# Fitting a nanobody to a phage gp18 domain

The binder covers a surface made of a helix, neighbouring strands and loops, and both ends of the target chain. The target is a cyanophage baseplate Pam3 plug gp18 domain-containing protein from Caudoviricetes, and the binder is a 113-residue nanobody. Every structure here, like every gain, loss or neutral result, is a computational estimate.

Target sequence: MQAINLNPVPNQSIAFNVDGAYWQVHLFQSLAFVCADVTRNGVALVTGVRCFVGQPLIPYSYLSEPNFGNFVFDNEVDWRNFGTSCNLFYLEKKETEQFELLRLNGGASTV

Starting binder: QVQLVESGGGLVQPGRSLRLSCAASGYTLFGSYTAWYRQAPGKQRELVASIYLSFLIYYADSVKGRFTISRDNGKNTVYLQMNSLKPEDTAVYYCNVGFGEYWGQGTQVTVSS

Predicted starting complex, target first:
Amino acid sequence: MQAINLNPVPNQSIAFNVDGAYWQVHLFQSLAFVCADVTRNGVALVTGVRCFVGQPLIPYSYLSEPNFGNFVFDNEVDWRNFGTSCNLFYLEKKETEQFELLRLNGGASTV
Amino acid sequence: QVQLVESGGGLVQPGRSLRLSCAASGYTLFGSYTAWYRQAPGKQRELVASIYLSFLIYYADSVKGRFTISRDNGKNTVYLQMNSLKPEDTAVYYCNVGFGEYWGQGTQVTVSS
């Protein structure tokens, strides 16, 4: 997984390379929520998705069997806390699957 | 090369406290799955506590309310604060990262009068 560098501002666009792809993420405050636009290799995957802690930004229902990962915030989503207590992570496909399994098991692992 | 080094174990009386540390090198703990396991002689290794992405925290029923897992990202170190220790907490405690991918050497905790 990789932490995505965010600035504590209410509107930002960031671009980066991770997991063999060029990603663009636009984070913006819209009323009470931080929303996200996510683009991979020039293809928009989501537009205006509301951001919540522990909820992956890219819904699987738009993509059948994707070969890439997802983004997750690690705390309550507030732009004032970006880069400190609120961080965005990219999880590779395997890590995203493990994350979802842990949520189903209440955080327990059987390793 | 990934290394995990546990420390803070020892012999203590029942009701006392210990703080275990697991310092990582060659692996970034920030956001990663990190867990404490324990193994008593003749028993299977059991999950004690885990933390993932700072919010997905698990405790075994036997330690809930007594043990606290935490992470210091600046030190790349995960902790297990063990309060109100009981004889049944006696075990070797292991740090694990990456869902079983890497393990530390273990640190002995002995709770005895």

Numbering runs sequentially along each chain, not by an antibody scheme. Edits always change the binder, and each trial starts from the running best.

## Trial 1

Q: In S32->R + S50->G + S54->T, the old serines respectively graze target M1, hydrogen-bond to target G107's backbone and touch target D74. Is the variant a predicted upgrade or downgrade for binding?

A: A large downgrade. No reliable pose emerges, so contacts cannot show which edit is responsible.

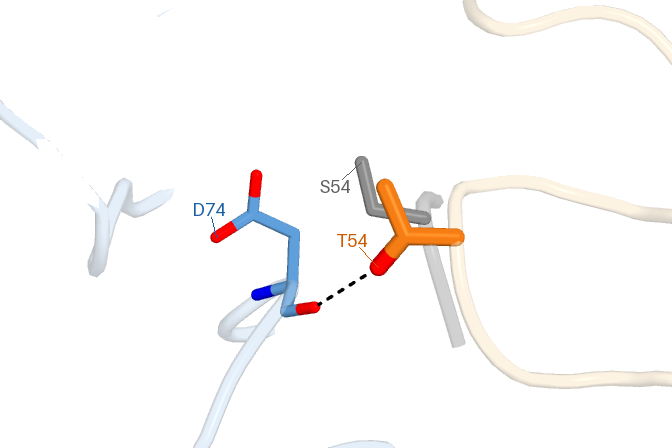
S54->T beside target D74, with the old side chain gray, the new one orange and the target blue. In every panel, a dashed line is a polar contact in that particular model; the text goes by what most predictions agree on, which may be fewer bonds.

## Trial 2

Q: Y52->W + L53->A + Y58->I changes CDR2 residues that together cover target M1, F89, F99, L102, G107 and A108. Is predicted binding gained or reduced?

A: Sharply reduced, and the binder cannot be placed confidently. Lost hydrophobic packing may contribute.

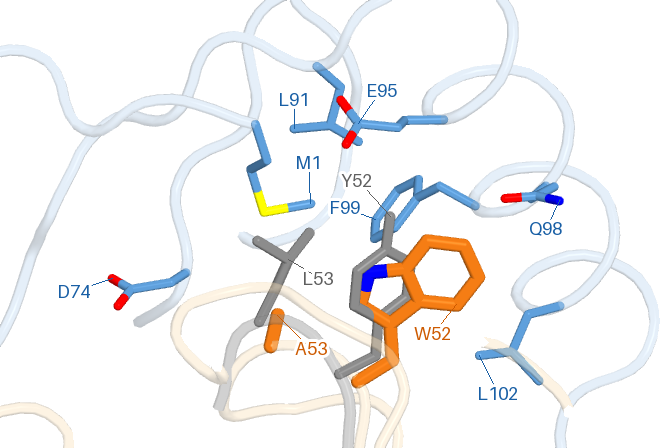
Y52->W + L53->A near target M1, F99 and L102.

## Trial 3

Q: G31->D + Y52->R + Y58->K replaces those same tyrosines and a glycine that skims target M1 and F89. Is the effect on computed affinity enhancing, neutral or detrimental?

A: Strongly detrimental, with no dependable pose. The new charges may suit these largely nonpolar contacts poorly.

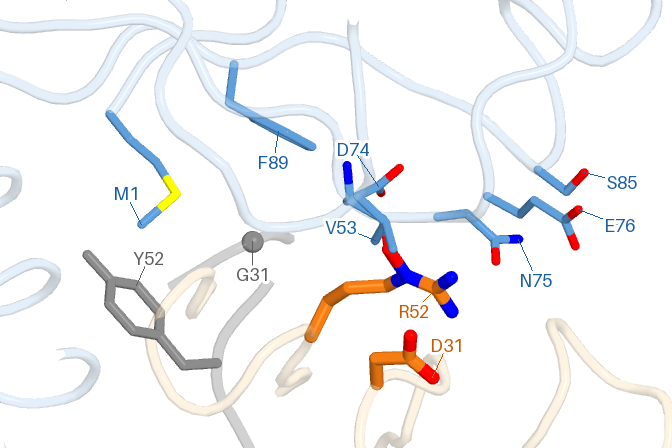
Y52->R + G31->D near target M1, D74 and F89.

## Trial 4

Q: In L53->F + N96->V, the leucine rests on target M1, F89 and F99, while the asparagine brushes target V111. Is this an upgrade or a downgrade in modelled binding?

A: An upgrade, and both edits enter the running best. Binder F53 keeps leucine's partners and adds target V72, D74 and L91, while binder S54 gains a hydrogen bond to target D74's backbone. Binder V96 remains peripheral. The ring probably fills the hydrophobic patch better, though neither edit is tested alone.

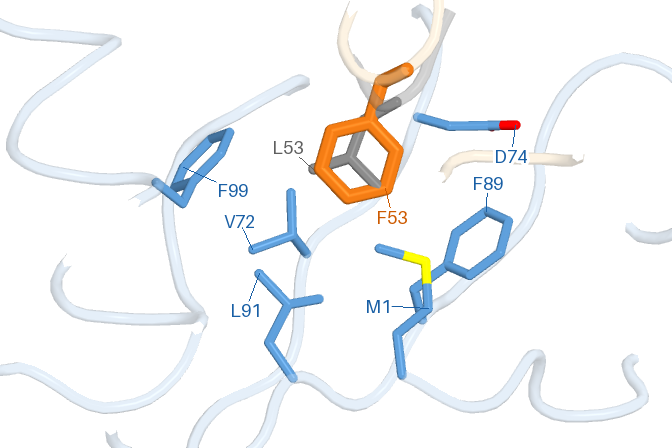
L53->F among target M1, V72, D74, F89, L91 and F99.

## Trial 5

Q: Y58->H alters the ring lying on target G107 and A108. Is predicted binding gained or reduced?

A: Reduced. Histidine only grazes target A108. Glycine and alanine leave the backbone accessible, and a smaller, more polar ring probably covers it less well.

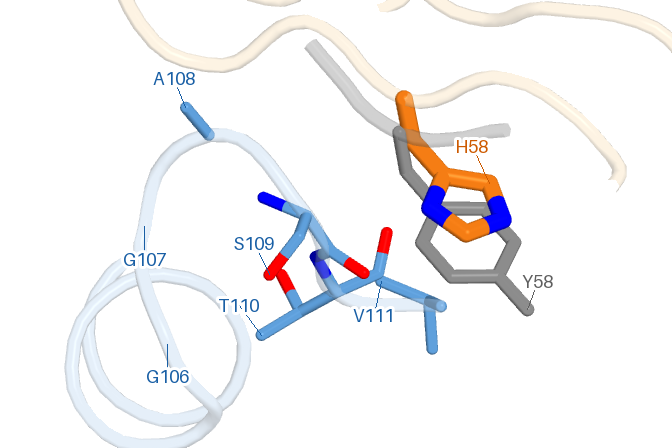
Y58->H beside target G106 through V111.

## Trial 6

Q: F53->L + Y58->I replaces the rings on the target's hydrophobic patch and its G107–A108 stretch. How does this affect modelled affinity: enhancing, neutral or detrimental?

A: Strongly detrimental. Leucine loses target D74 and L91, isoleucine shifts to target G106 and G107, and binder S54 loses its hydrogen bond. Both missing rings may matter.

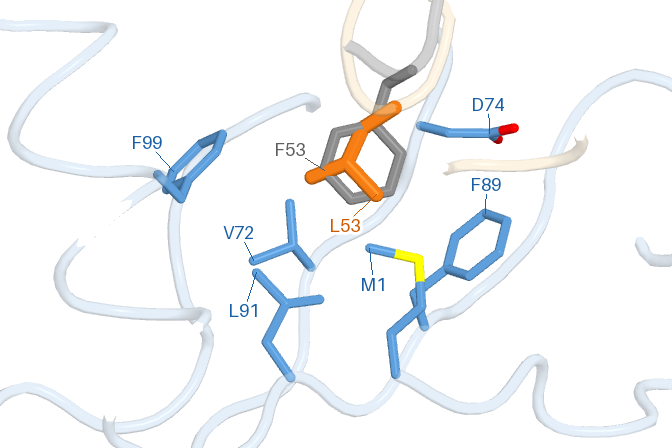
F53->L among target V72, D74, F89 and L91.

## Trial 7

Q: G31->D adds an acid where glycine lightly touches target M1 and F89. Is a binding upgrade or downgrade expected?

A: An upgrade, and it carries forward. Aspartate packs against target D74 and F89, and binder Y52 gains contact with target E95. The added packing may outweigh repulsion from the similarly charged target D74.

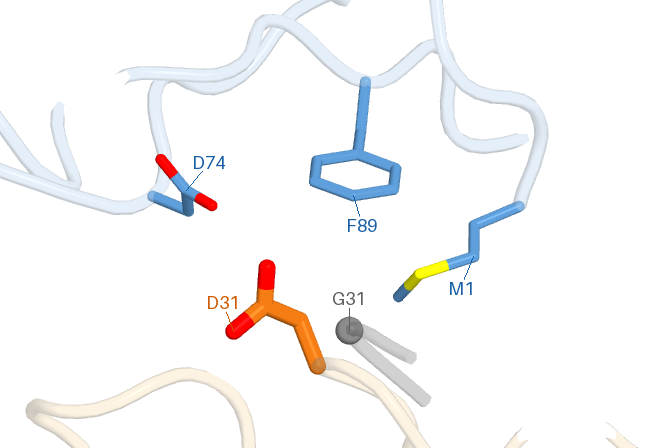
G31->D near target M1, D74 and F89.

## Trial 8

Q: F53->S replaces the ring whose partners include target V72, F89, L91 and F99. Is computed binding gained or reduced?

A: Greatly reduced, with no trustworthy pose. Small, polar serine probably leaves the hydrophobic patch unfilled.

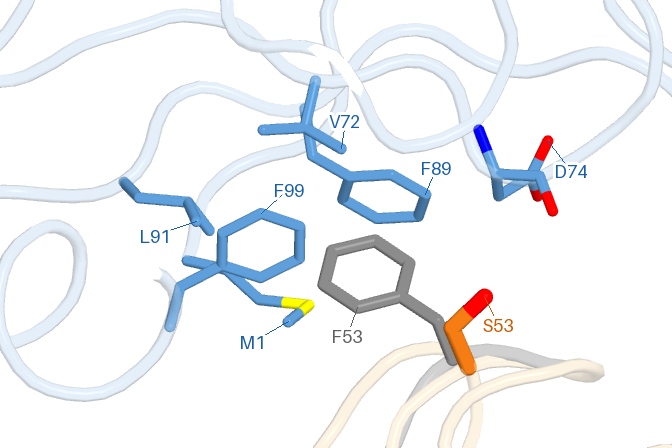
F53->S, laid onto the earlier design's pose, near target V72, F89, L91 and F99.

## Trial 9

Q: S54->N changes the serine hydrogen-bonded to target D74's backbone. Classify the predicted effect on affinity: enhancing, neutral or detrimental?

A: Strongly detrimental, and the binder's placement becomes uncertain. Asparagine can also form hydrogen bonds, but its longer amide may not fit where a short hydroxyl does.

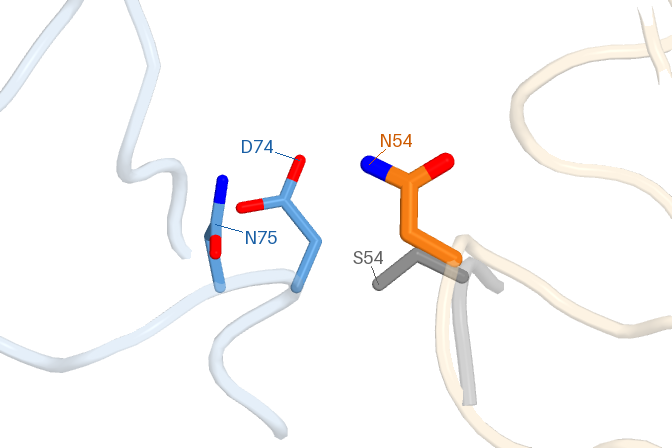
S54->N beside target D74 and N75.

## Trial 10

Q: In Y58->L + G100->T, the tyrosine covers target G107 and A108, and the glycine skims target V111. Is this a predicted upgrade or downgrade?

A: A downgrade. Leucine only brushes target L102, N105 and G106, and threonine finds no lasting partner. Binder Y37 loses its hydrogen bond and packing with target V111, suggesting a looser hold on the target's C-terminal tail.

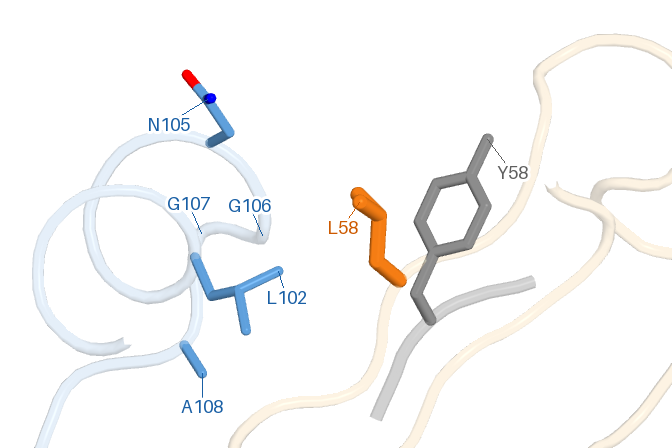
Y58->L near target L102 and N105 through A108.

## Trial 11

Q: T34->S trims a methyl group from a CDR1 residue with no persistent target contact. Is modelled binding gained or reduced?

A: Neither; it is about the same, and the running best keeps threonine. Serine also lacks a steady partner, which likely explains the result.

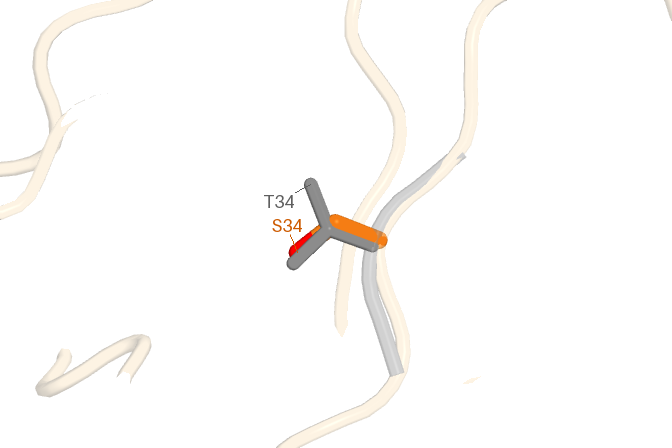
T34->S, with no target residue close enough to draw.

## Trial 12

Q: F30->V + F99->L replaces a CDR1 ring on target F89 and a CDR3 ring on target Q98 and L102. Is the expected effect on affinity enhancing, neutral or detrimental?

A: Detrimental. Valine just reaches target M1, while leucine meets target E95 and Q98 but loses L102. Binder Y52 also loses target M1 and E95. The smaller side chains probably bury less nonpolar surface.

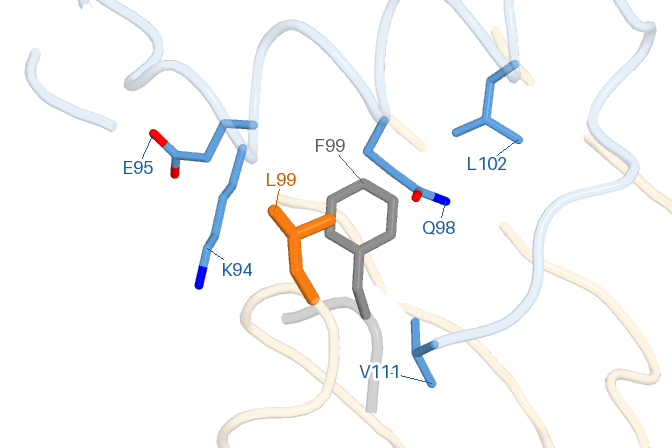
Binder F99->L near target E95, Q98 and L102.

## Trial 13

Q: In Y52->F + I57->F + G100->L, the tyrosine touches target M1, F99 and L102 and hydrogen-bonds to target E95. The isoleucine and glycine graze target G106 and V111 respectively. Is this a computed upgrade or downgrade?

A: A large downgrade, without a reliable pose. The lost hydroxyl or added bulk could be responsible, but contacts cannot decide.

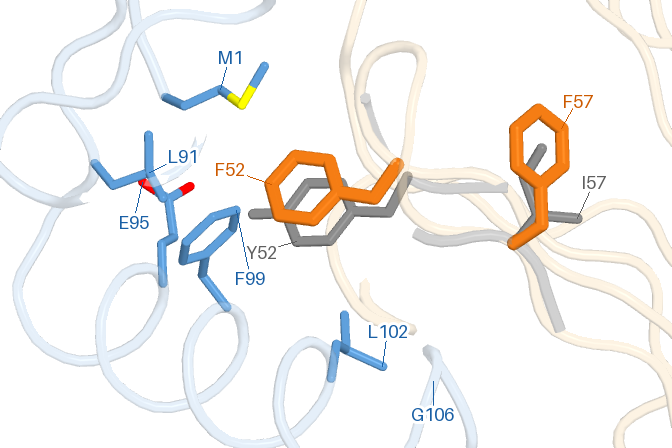
Y52->F + I57->F near target E95, F99, L102 and G106.

## Trial 14

Q: L56->A shortens a side chain resting on target F99, L102 and R103. Is predicted binding gained or reduced?

A: Sharply reduced, and no convincing complex forms in the model. Alanine is probably too short to cover this face of the helix.

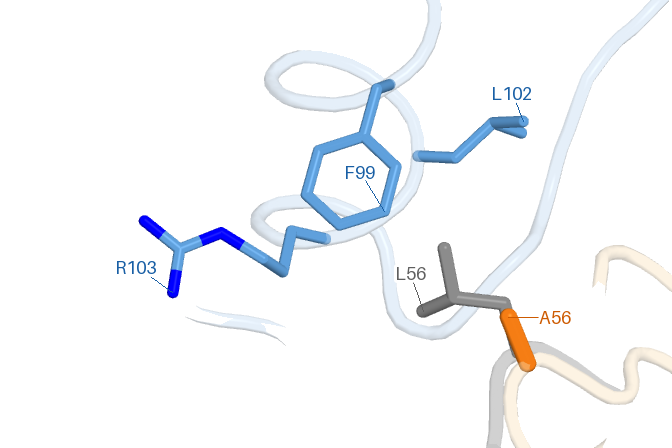
L56->A, laid onto the earlier design's pose, beside target F99, L102 and R103.

## Trial 15

Q: T34->S + Y52->M + S54->T changes a threonine outside the interface, the tyrosine on target M1, E95, F99 and L102, and the serine bonded to target D74. Classify the effect on computed affinity: enhancing, neutral or detrimental?

A: Enhancing, and all three edits join the running best. Methionine touches target M1 and F99. Binder T54 keeps the hydrogen bond to target D74, adds a backbone-to-backbone one, and also bonds to target N75. Binder S50 bonds to target G107's backbone again.

T34->S alone is neutral, so the gain probably comes from CDR2, plausibly from its richer hydrogen bonding. S54->T also appears in trial 1, so a poor combination need not condemn each of its edits.

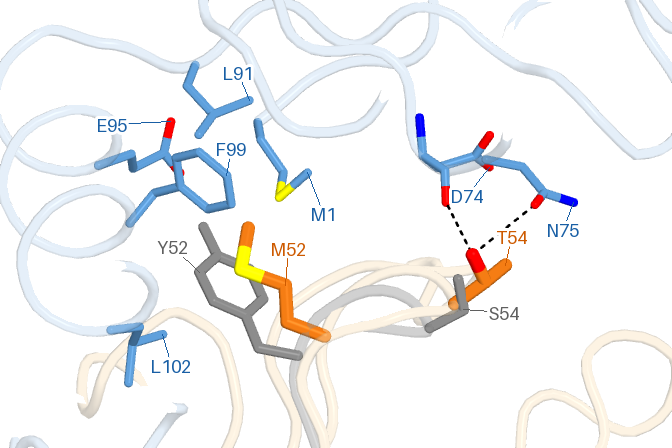
Y52->M + S54->T near target M1, D74, N75 and F99.

## Trial 16

Q: In D31->S + T54->I + F99->M, the aspartate touches target D74 and F89, the threonine bonds to target D74 and N75, and the phenylalanine covers target E95, Q98 and L102. Is this a modelled upgrade or downgrade?

A: A downgrade. Serine meets target M1 and F89, methionine shifts to target K94 and E95, and isoleucine loses threonine's hydrogen bonds. The missing hydroxyl is a likely cause, though it is not isolated.

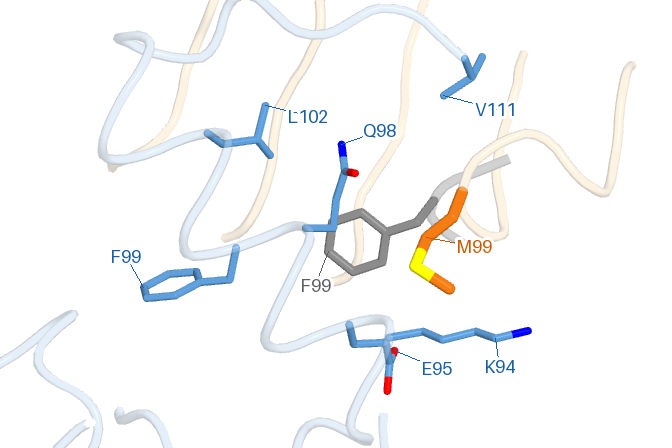
Binder F99->M near target K94, E95, Q98 and L102.

## Trial 17

Q: F53->I replaces the ring seated on target M1, V72, D74, F89 and F99. Is predicted binding gained or reduced?

A: Greatly reduced, leaving no dependable pose. Leucine supports a pose in earlier designs, so shape seems to matter: isoleucine branches closer to the backbone and may fit poorly.

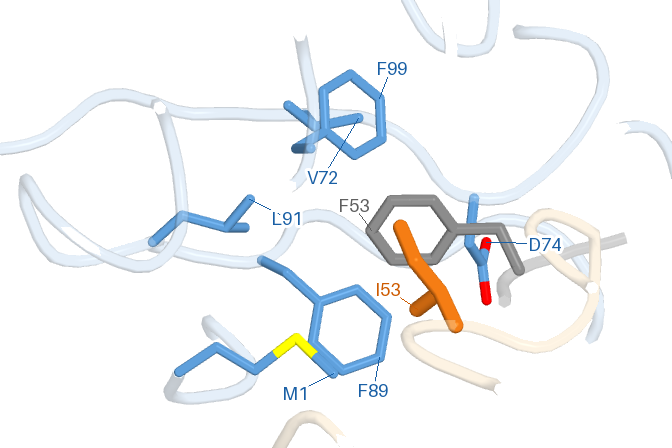
F53->I among target M1, V72, F89 and F99.

## Trial 18

Q: Y58->N puts an amide in place of the ring over target G107 and A108. Is the effect on modelled affinity enhancing, neutral or detrimental?

A: Strongly detrimental. Asparagine hydrogen-bonds to target G107's backbone, but bonds from binder Y37 to target V111 and binder T54 to target N75 disappear. The new polar contact apparently cannot replace the ring's packing.

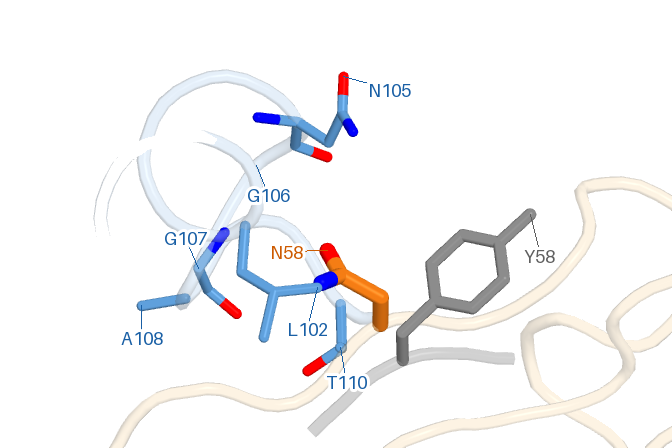
Y58->N near target G106, G107 and A108.

## Trial 19

Q: D31->G removes the acid that touches target F89 and sits close to the negative target D74. Is this a predicted upgrade or downgrade?

A: An upgrade, and it is kept. Glycine skims target M1 and F89, and binder F53 regains target L91. The opposite edit helps in trial 7, so context may matter: with binder M52 and T54 present, relieving repulsion could outweigh aspartate's packing. The contacts do not settle this.

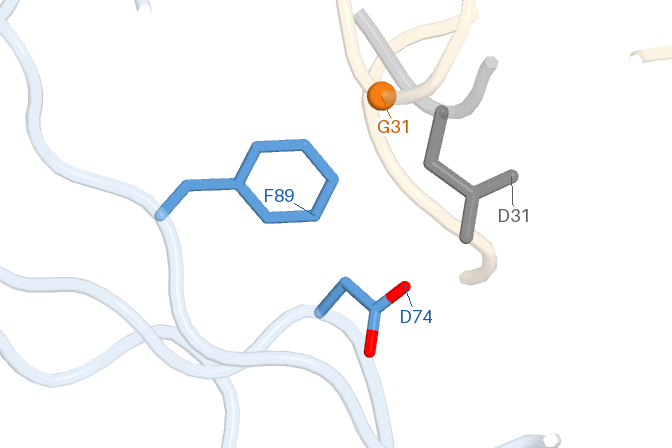
D31->G beside target D74 and F89.

## What this target wants

The overall best comes from trial 19 and carries T34->S + Y52->M + L53->F + S54->T + N96->V. It is predicted to bind far better than the start, with a confidently modelled interface.

Final binder: QVQLVESGGGLVQPGRSLRLSCAASGYTLFGSYSAWYRQAPGKQRELVASIMFTFLIYYADSVKGRFTISRDNGKNTVYLQMNSLKPEDTAVYYCVVGFGEYWGQGTQVTVSS

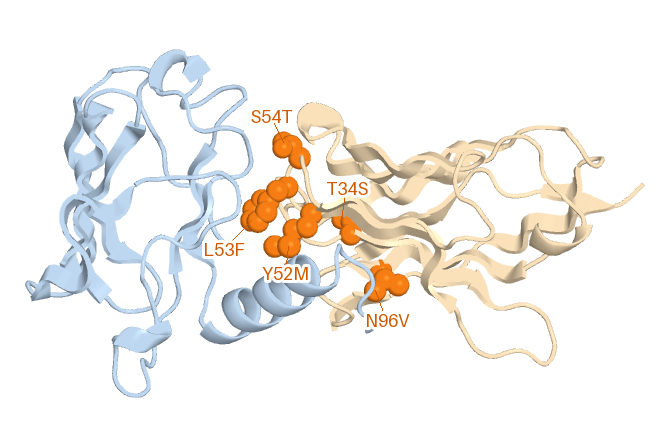
The whole final complex, with the target pale blue, the binder pale orange and side chains that differ from the start as orange spheres.

The predictions favor an interface carried by the binder's CDR2. Position 53 does best with phenylalanine on the hydrophobic patch around target F89 and F99. Position 54 suits a short hydroxyl side chain, threonine in the best design, beside target D74 and N75. Position 56 favors leucine over alanine on the helix, and position 58 favors tyrosine against the tail.

Around this core, binder F30 and F99 add aromatic packing, while binder Y37 and S50 hydrogen-bond to the tail's backbone. Binder position 52 accepts tyrosine or methionine, 34 takes threonine or serine, and 31 appears to depend on its neighbours.

The predictions argue against serine or isoleucine at binder position 53, giving up the hydroxyl at 54, shortening 56, and trading the broad ring at 58 for a smaller side chain, even one that offers a new hydrogen bond.